# Fitting a nanobody to a DUF503 protein

An aspartate sits on a helix of our target, a DUF503 domain-containing protein from a Deltaproteobacteria bacterium, with two methionines farther along and a strand running alongside. The binder we fit to this surface is a 114-residue nanobody. Every structure and binding outcome here comes from computation, not measurement.

Target sequence: MVIGTLKVQVRIEGSRSLKDKRRVLKSVKDRISNMNIATAEVEDQELWQVSTLGFATVSNDPGHANSTMDHLMNLLMRHPGMDIVDSHLEIVHL

Starting nanobody: QVQLVETGGGLVQPGGSLRLSCTASGFTLGSIMTTWYRQAPGKQRELVAVIFSVGDGTNYTDSVRGRFTISRDNTKNMVYLQMNSLKPEDTAVYYCNVSTGSSWGQGTQVTVSS

The predicted pose of the binder on its target:
């Protein structure tokens, strides 16, 4: 069993409140809702313009897990209203 | 421990070109998502380009699309950032980062000034 994980830190420069940040994060969650990816804000919950997002996918194949994370990263780079400032990917074999 | 080394920075005139290089000791870059970031003085670090772990897929932030090209050479265990049509706003320290590492190297300074 293989688990692909991606943790990204993003800046949401246009955000002026926690409500503004949550709107952007919901948009991300909606766009990936059919990709078999679990998603959560894992750090920076109190910050208006910064968020650390965690993503995970389960697969039987490391190549597939990597491809899913590649597609996810591509989607995050194109998402309006946020900029990626750090990223960390792991492929875990269980 | 992953160590990343960025090289190839320098001073260039607007419209000039530079090629940055990233290498890592202790592992192979060709199987790992590798990114270039940059940070200008007093500004937030920003992602510039990515080369994906599977195939030759790449992507770029809008400010550099069409001017910068990320590539890899697996025979040399190197990832490159070819920067063309450089502008003063590209002035920054450039860092490479790998998907499995969380630490930043020293980076390489790029200065675009007349």

Residues are numbered sequentially along each chain, not by an antibody scheme. At the start, the nanobody's CDR2 loop meets the target helix at Asp70, Met73, Asn74 and Met77, while its framework and CDR3 meet the target strand from Ile84 to Leu89. Mutations are always in the nanobody, and each mutant is made from, and compared with, the baseline: the best design so far.

## Mutant 1

Q: Consider Val54Tyr. Does it raise, lower or preserve predicted binding?

A: It preserves it, and the baseline stays. In CDR2, Val54 hydrogen-bonds through its backbone to target Asp70. Tyrosine gives that up but rests against target Gly63, perhaps an even trade.

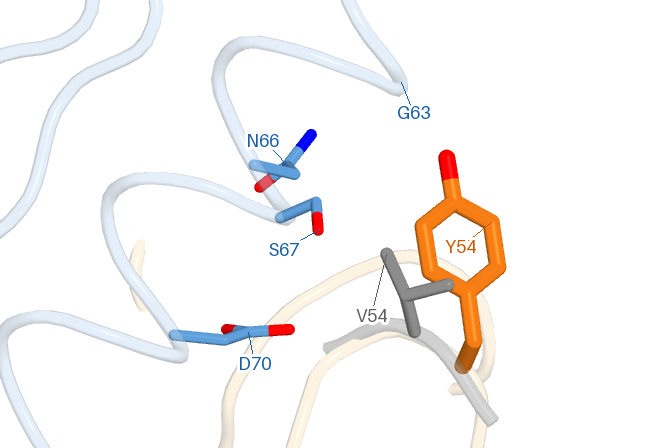
Val54Tyr near target Gly63, Asn66, Ser67 and Asp70, with the old side chain gray, the new one orange and the target blue. These views use one predicted model apiece and draw its polar contacts as dashes; some don't hold up in repeat predictions, and the text doesn't count them.

## Mutant 2

Q: Would you call Thr35Met, Val50Tyr, Ser99Leu and Gly101Asn a gain or a loss?

A: A large predicted loss, with no reliable binding pose. In the baseline, Val50 touches target Met77, Ser99 touches target Leu89, and Gly101 bonds to target His88. All four replacements are bigger, so crowding is plausible.

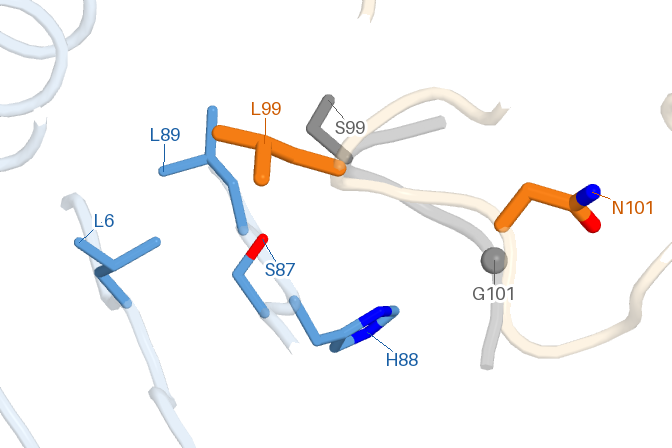
Ser99Leu and Gly101Asn near target Ser87, His88 and Leu89.

## Mutant 3

Q: Is the mutant with Phe52Leu, Ser53Met, Asn59Phe and Ser99Asp stronger or weaker than the baseline?

A: Far weaker, by prediction, and its placement is uncertain. The mutations remove the ring lying on target Asp70, Met73 and Asn74, along with the polar side chains bonding to Asp70 and Asn74. Any of them could be responsible.

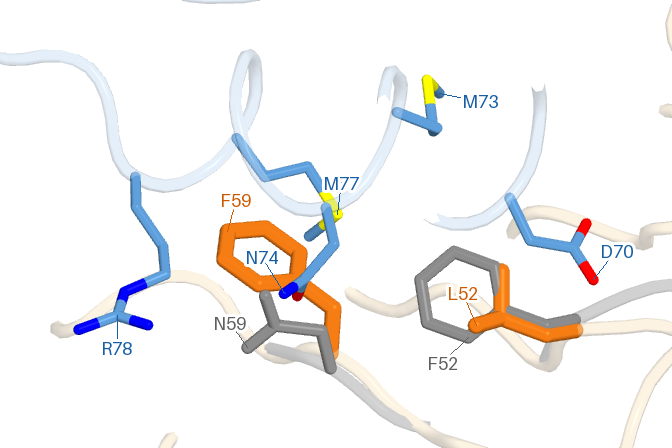
Asn59Phe and Phe52Leu laid onto the baseline pose, near target Asp70, Met73, Asn74 and Met77.

## Mutant 4

Q: Thinking about Phe52Asn. Worth it?

A: Probably not; binding is predicted to fall sharply. This change alone leaves the nanobody without a convincing pose. A small polar amide likely cannot replace the broad, greasy ring that covers target Met73 and its neighbors.

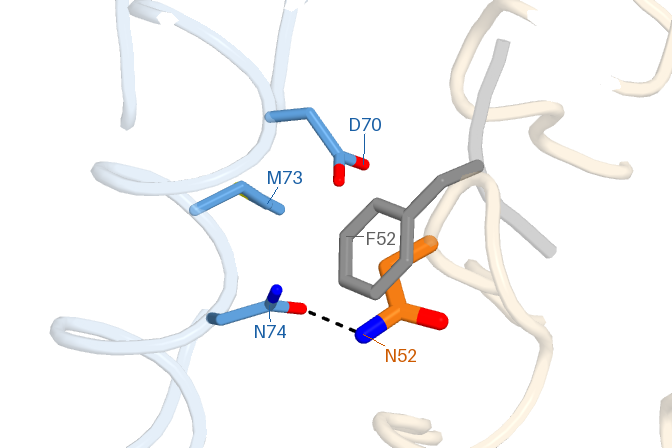
Phe52Asn near target Asp70, Met73 and Asn74.

## Mutant 5

Q: Weaker or stronger: the binder with Ser31Gly, Gly101Asn and Ser102Arg?

A: Stronger, as modelled, and all three enter the baseline. In CDR3, Arg102 lies against target His88, which serine only grazed, though it also nears the target's positive Lys7. Asn101 loses glycine's backbone bond to His88, and position 31 makes no lasting contact. The arginine's packing may help, but its effect is not isolated.

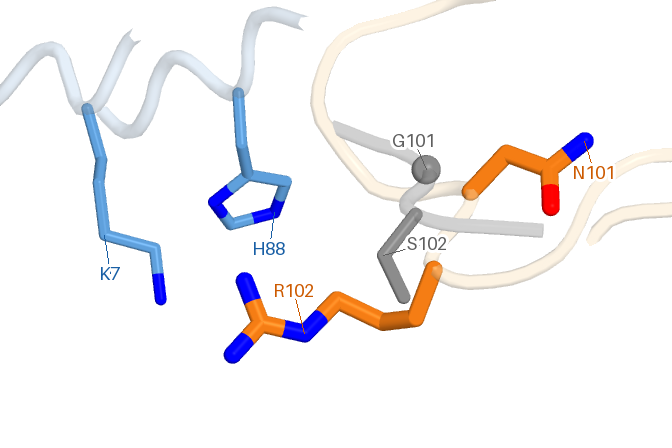
Ser102Arg and Gly101Asn near target Lys7 and His88.

## Mutant 6

Q: Consider Val50Ala, Ser53Asp and Asn59Asp. Do they raise, lower or preserve predicted binding?

A: They lower it greatly, and no dependable pose emerges. Alanine offers target Met77 less surface, while aspartates replace the hydrogen-bond partners of target Asp70 and Asn74. Repulsion from Asp70 may contribute.

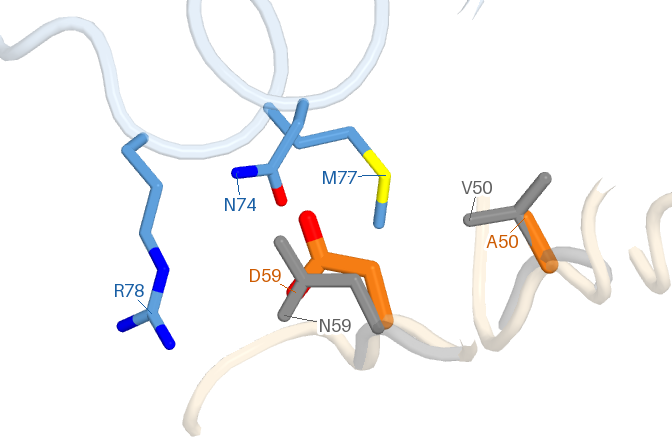
Asn59Asp and Val50Ala laid onto the baseline pose, near target Asn74, Met77 and Arg78.

## Mutant 7

Q: In your view, is Ser53Lys a gain or a loss?

A: A predicted loss. Serine bonds to target Asp70 through both backbone and side chain. Lysine forms no salt bridge there and instead leans on target Asn66, while the nanobody's Met33 also loses Asp70. A short hydroxyl seems to suit this spot better than a long positive charge.

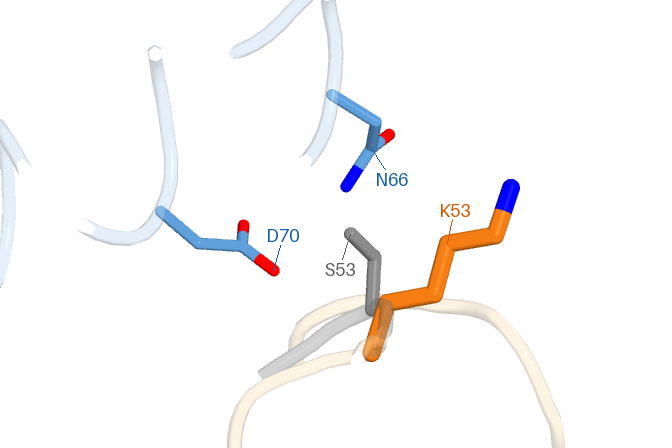
Ser53Lys near target Asn66 and Asp70.

## Mutant 8

Q: Is Ser99Ala a stronger or weaker binder than the baseline?

A: Neither; it is predicted to be about on par and is not kept. Both side chains touch target Leu89. A backbone bond to target His88 gives way to one with Leu89's backbone, apparently a fair exchange.

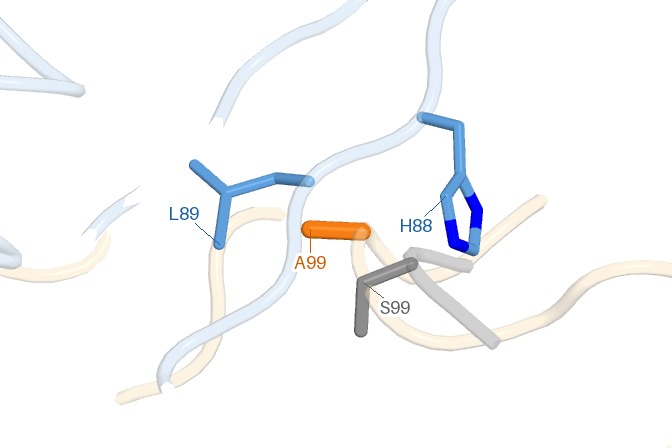
Ser99Ala near target His88 and Leu89.

## Mutant 9

Q: Thinking about Val50Trp, Asn59Tyr and Ser99Val. Worth it?

A: Probably not; a steep drop is expected, with no trustworthy pose. Two large rings replace the compact residues touching target Met77, and the amide bonding to target Asn74 disappears. The rings may not fit, though Val99 could share the blame.

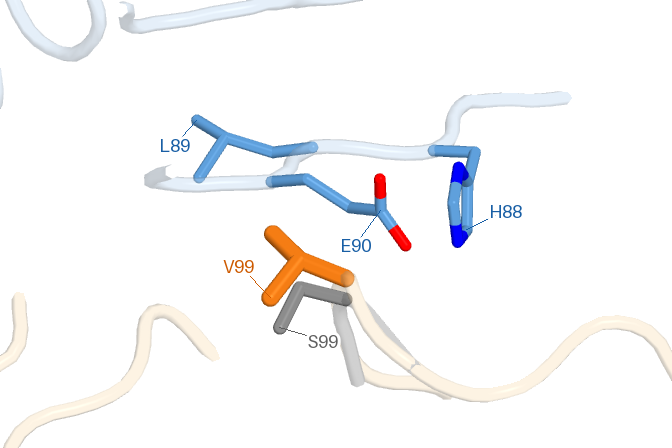
Ser99Val laid onto the baseline pose, near target His88, Leu89 and Glu90.

## Mutant 10

Q: Weaker or stronger: the binder with Val50Ile, Ser53Asp, Val54Trp and Thr100Asn?

A: Much weaker, in the prediction. Ile50 still touches target Met77, and Asn100 and Arg102 gain contacts along the target strand. However, Asp53 puts negative charge beside target Asp70, positions 53 and 54 lose their bonds to it, and the nanobody's Met33 leaves the helix. Those losses seem to outweigh the gains.

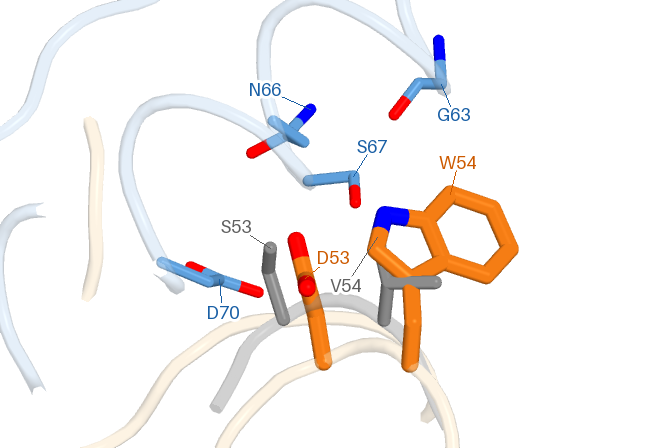
Val54Trp and Ser53Asp near target Gly63, Asn66, Ser67 and Asp70.

## Mutant 11

Q: Consider Thr35Ser, Phe52Glu, Asn59Asp and Asn97Tyr. Do they raise, lower or preserve predicted binding?

A: They lower it sharply, leaving the pose unresolved. Thr35 and Asn97 only brush the target, so suspicion falls first on swapping the Phe52 ring for an acid beside target Asp70 and Met73.

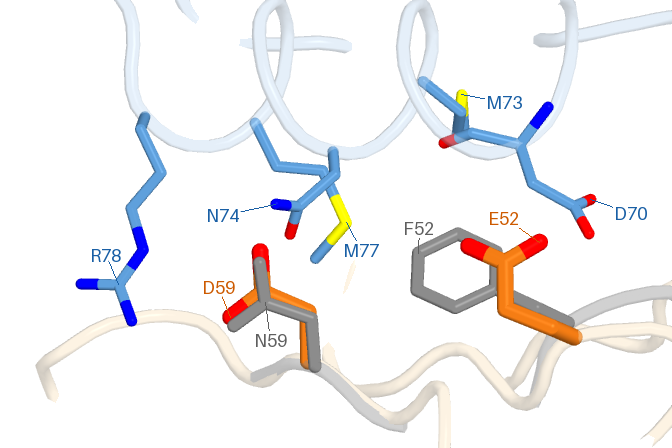
Asn59Asp and Phe52Glu laid onto the baseline pose, near target Asp70, Met73, Asn74 and Arg78.

## Mutant 12

Q: Would you call Ser53Gly, Asn59Tyr, Ser99Arg and Arg102Val a gain or a loss?

A: A heavy predicted loss, without a credible pose. The side chains that meet target Asp70, Asn74, Leu89 and His88 all change together, so no single cause stands out.

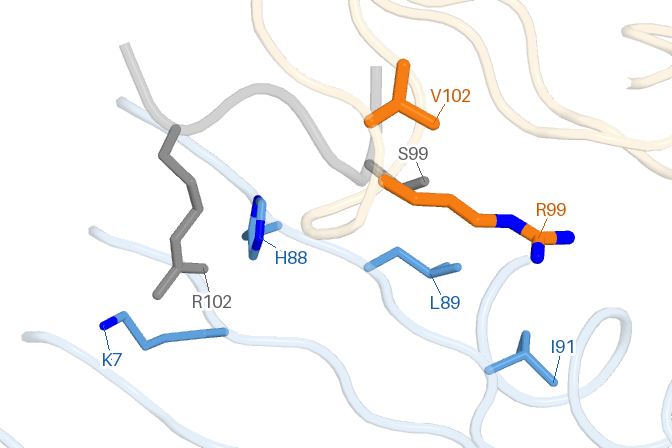
Ser99Arg and Arg102Val near target Lys7, His88 and Leu89.

## Mutant 13

Q: Is Gly30Ser a stronger or weaker binder than the baseline?

A: Neither, by prediction, so the baseline stands. This CDR1 position has no consistent contact with the target as either glycine or serine.

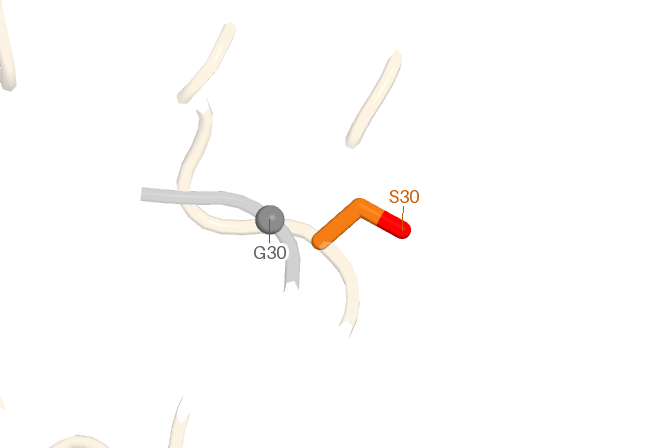
Gly30Ser, with no target residue close enough to draw.

## Mutant 14

Q: Thinking about Phe52Gln. Worth it?

A: Probably not; predicted binding falls a long way. Glutamine still reaches target Asp70 but loses Met73 and Asn74. Elsewhere, the nanobody's Asn59 gains target Arg78 and its Val54 loses target Asn66. As with asparagine, an amide appears a poor substitute for the ring.

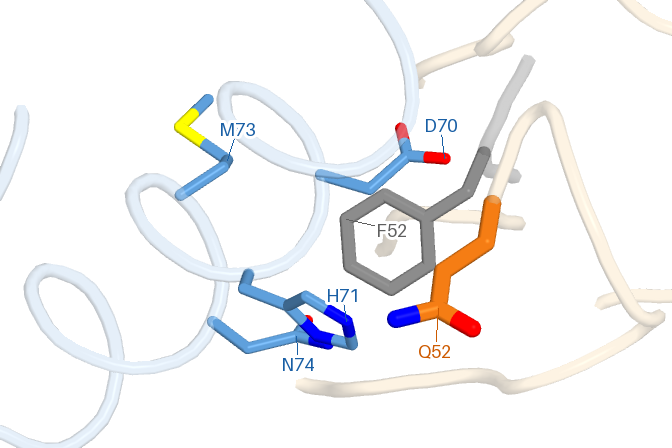
Phe52Gln near target Asp70, Met73 and Asn74.

## Mutant 15

Q: Weaker or stronger: the binder with Val50Ala, Ser99Lys and Asn101Glu?

A: Weaker, as modelled. Ala50 still touches target Met77 and Lys99 bonds to the backbone of target Leu89, but positions 99 and 101 both let go of target His88. The nanobody's Met33 and Val54 also shed contacts, suggesting a looser fit overall.

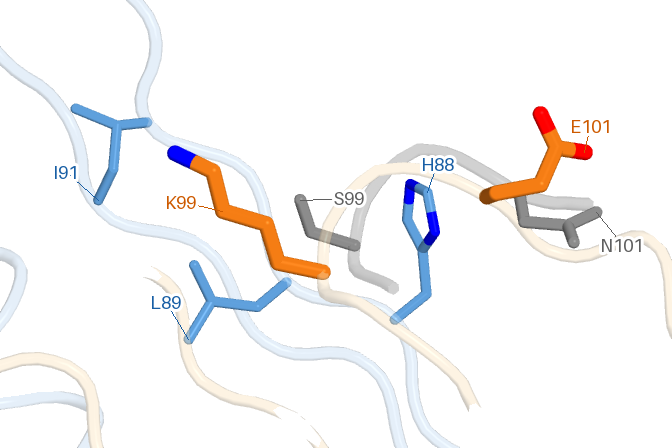
Ser99Lys and Asn101Glu near target His88, Leu89 and Ile91.

## Mutant 16

Q: Consider Ser99Thr. Does it raise, lower or preserve predicted binding?

A: It preserves it, and serine stays. Threonine keeps serine's contacts with target His88 and Leu89 and adds a backbone bond to the latter. There seems to be room for the extra methyl, but no evident reward.

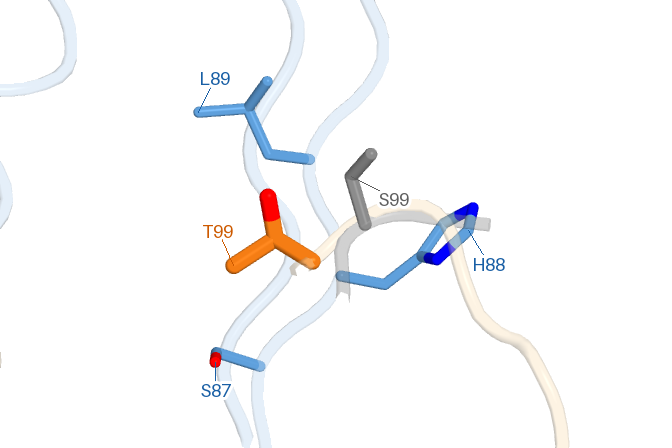
Ser99Thr near target Ser87, His88 and Leu89.

## Mutant 17

Q: In your view, are Phe52His, Asn59Leu and Ser99Asn a gain or a loss?

A: A large predicted loss, with no settled pose. Histidine offers target Met73 a smaller, more polar ring, and leucine's side chain cannot hydrogen-bond to target Asn74. Either could matter, as could Asn99.

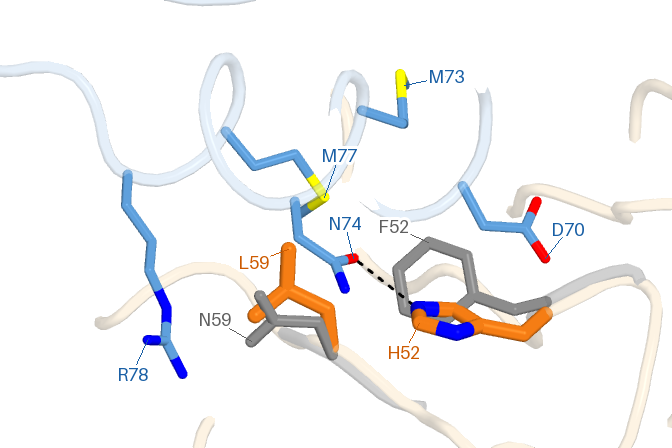
Asn59Leu and Phe52His near target Asp70, Met73, Asn74 and Met77.

## Mutant 18

Q: Is the mutant with Leu29Val, Gly30Ser, Ile32Gln and Thr34Met stronger or weaker than the baseline?

A: Stronger, by prediction, and all four are carried forward. None of these CDR1 positions holds a contact with the target before or after, and the nanobody's Met33 even loses target Leu89. The contacts do not explain the gain; a change in loop shape is one possibility.

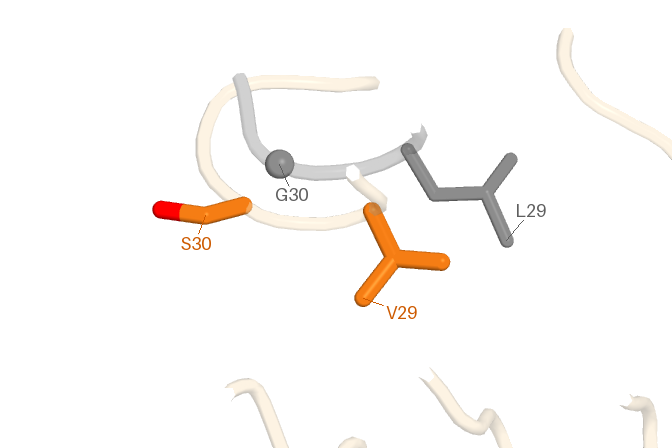
Leu29Val and Gly30Ser, with no target residue close enough to draw.

## Mutant 19

Q: Thinking about Ser99Ala on this baseline. Worth it?

A: Probably, yes; a gain is predicted, and it is kept. Serine here already bonds to the backbone of target Leu89 without packing against that residue. Alanine keeps the bond and adds the packing, while dropping a bond to target His88. The same mutation was neutral in mutant 8, so its value appears to depend on the altered CDR1.

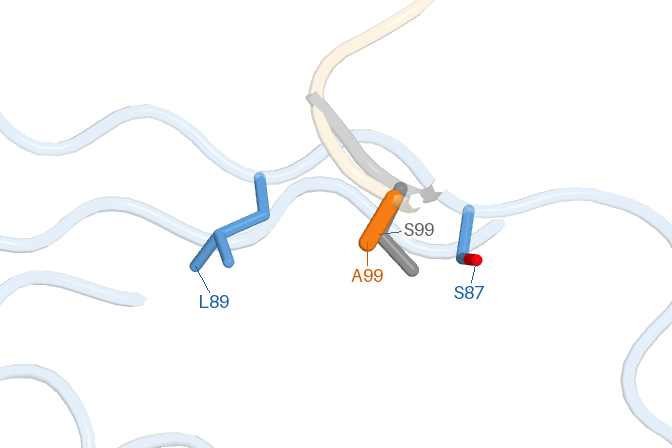
Ser99Ala near target Ser87 and Leu89.

## What this target wants

The best design combines mutants 5, 18 and 19. It has a confidently modelled interface and is predicted to bind far better than the start.

Final nanobody: QVQLVETGGGLVQPGGSLRLSCTASGFTVSGQMMTWYRQAPGKQRELVAVIFSVGDGTNYTDSVRGRFTISRDNTKNMVYLQMNSLKPEDTAVYYCNVATNRSWGQGTQVTVSS

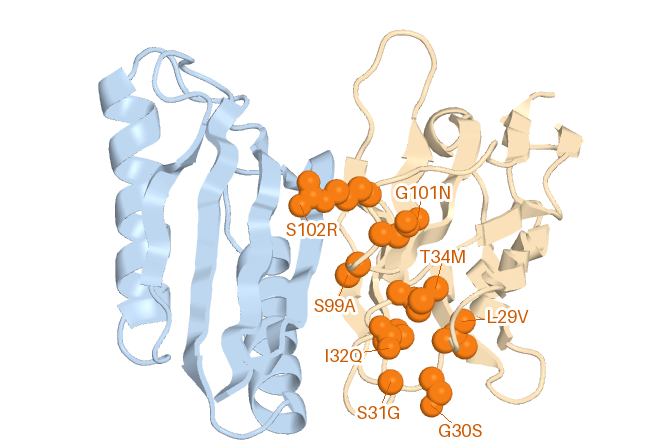
The final complex, with the target pale blue, the nanobody pale orange and side chains that differ from the start as orange spheres.

Against the target helix, the predictions favor the original residues: a large hydrophobic ring at nanobody position 52 over target Met73, and a small hydrogen-bonding serine at 53 for target Asp70. Position 54 is more forgiving. Val50 and Asn59 cover target Met77, with Asn59 also bonding to Asn74, though neither is tested alone. Met33 adds packing on target Asp70 and Met73.

Along the target strand, framework Tyr37 and Leu47, never varied, hold the stretch from Ile84 to Ser87. The predictions favor a small residue at nanobody position 99, finally alanine, beside target Leu89. Arg102 ends up bonding to target His88 and forming a salt bridge with Glu90.

The models argue against amides at 52 and lysine at 53. Less certainly, since these appear only in combination, they disfavor acids near target Asp70 and bulky rings at 50 or 59.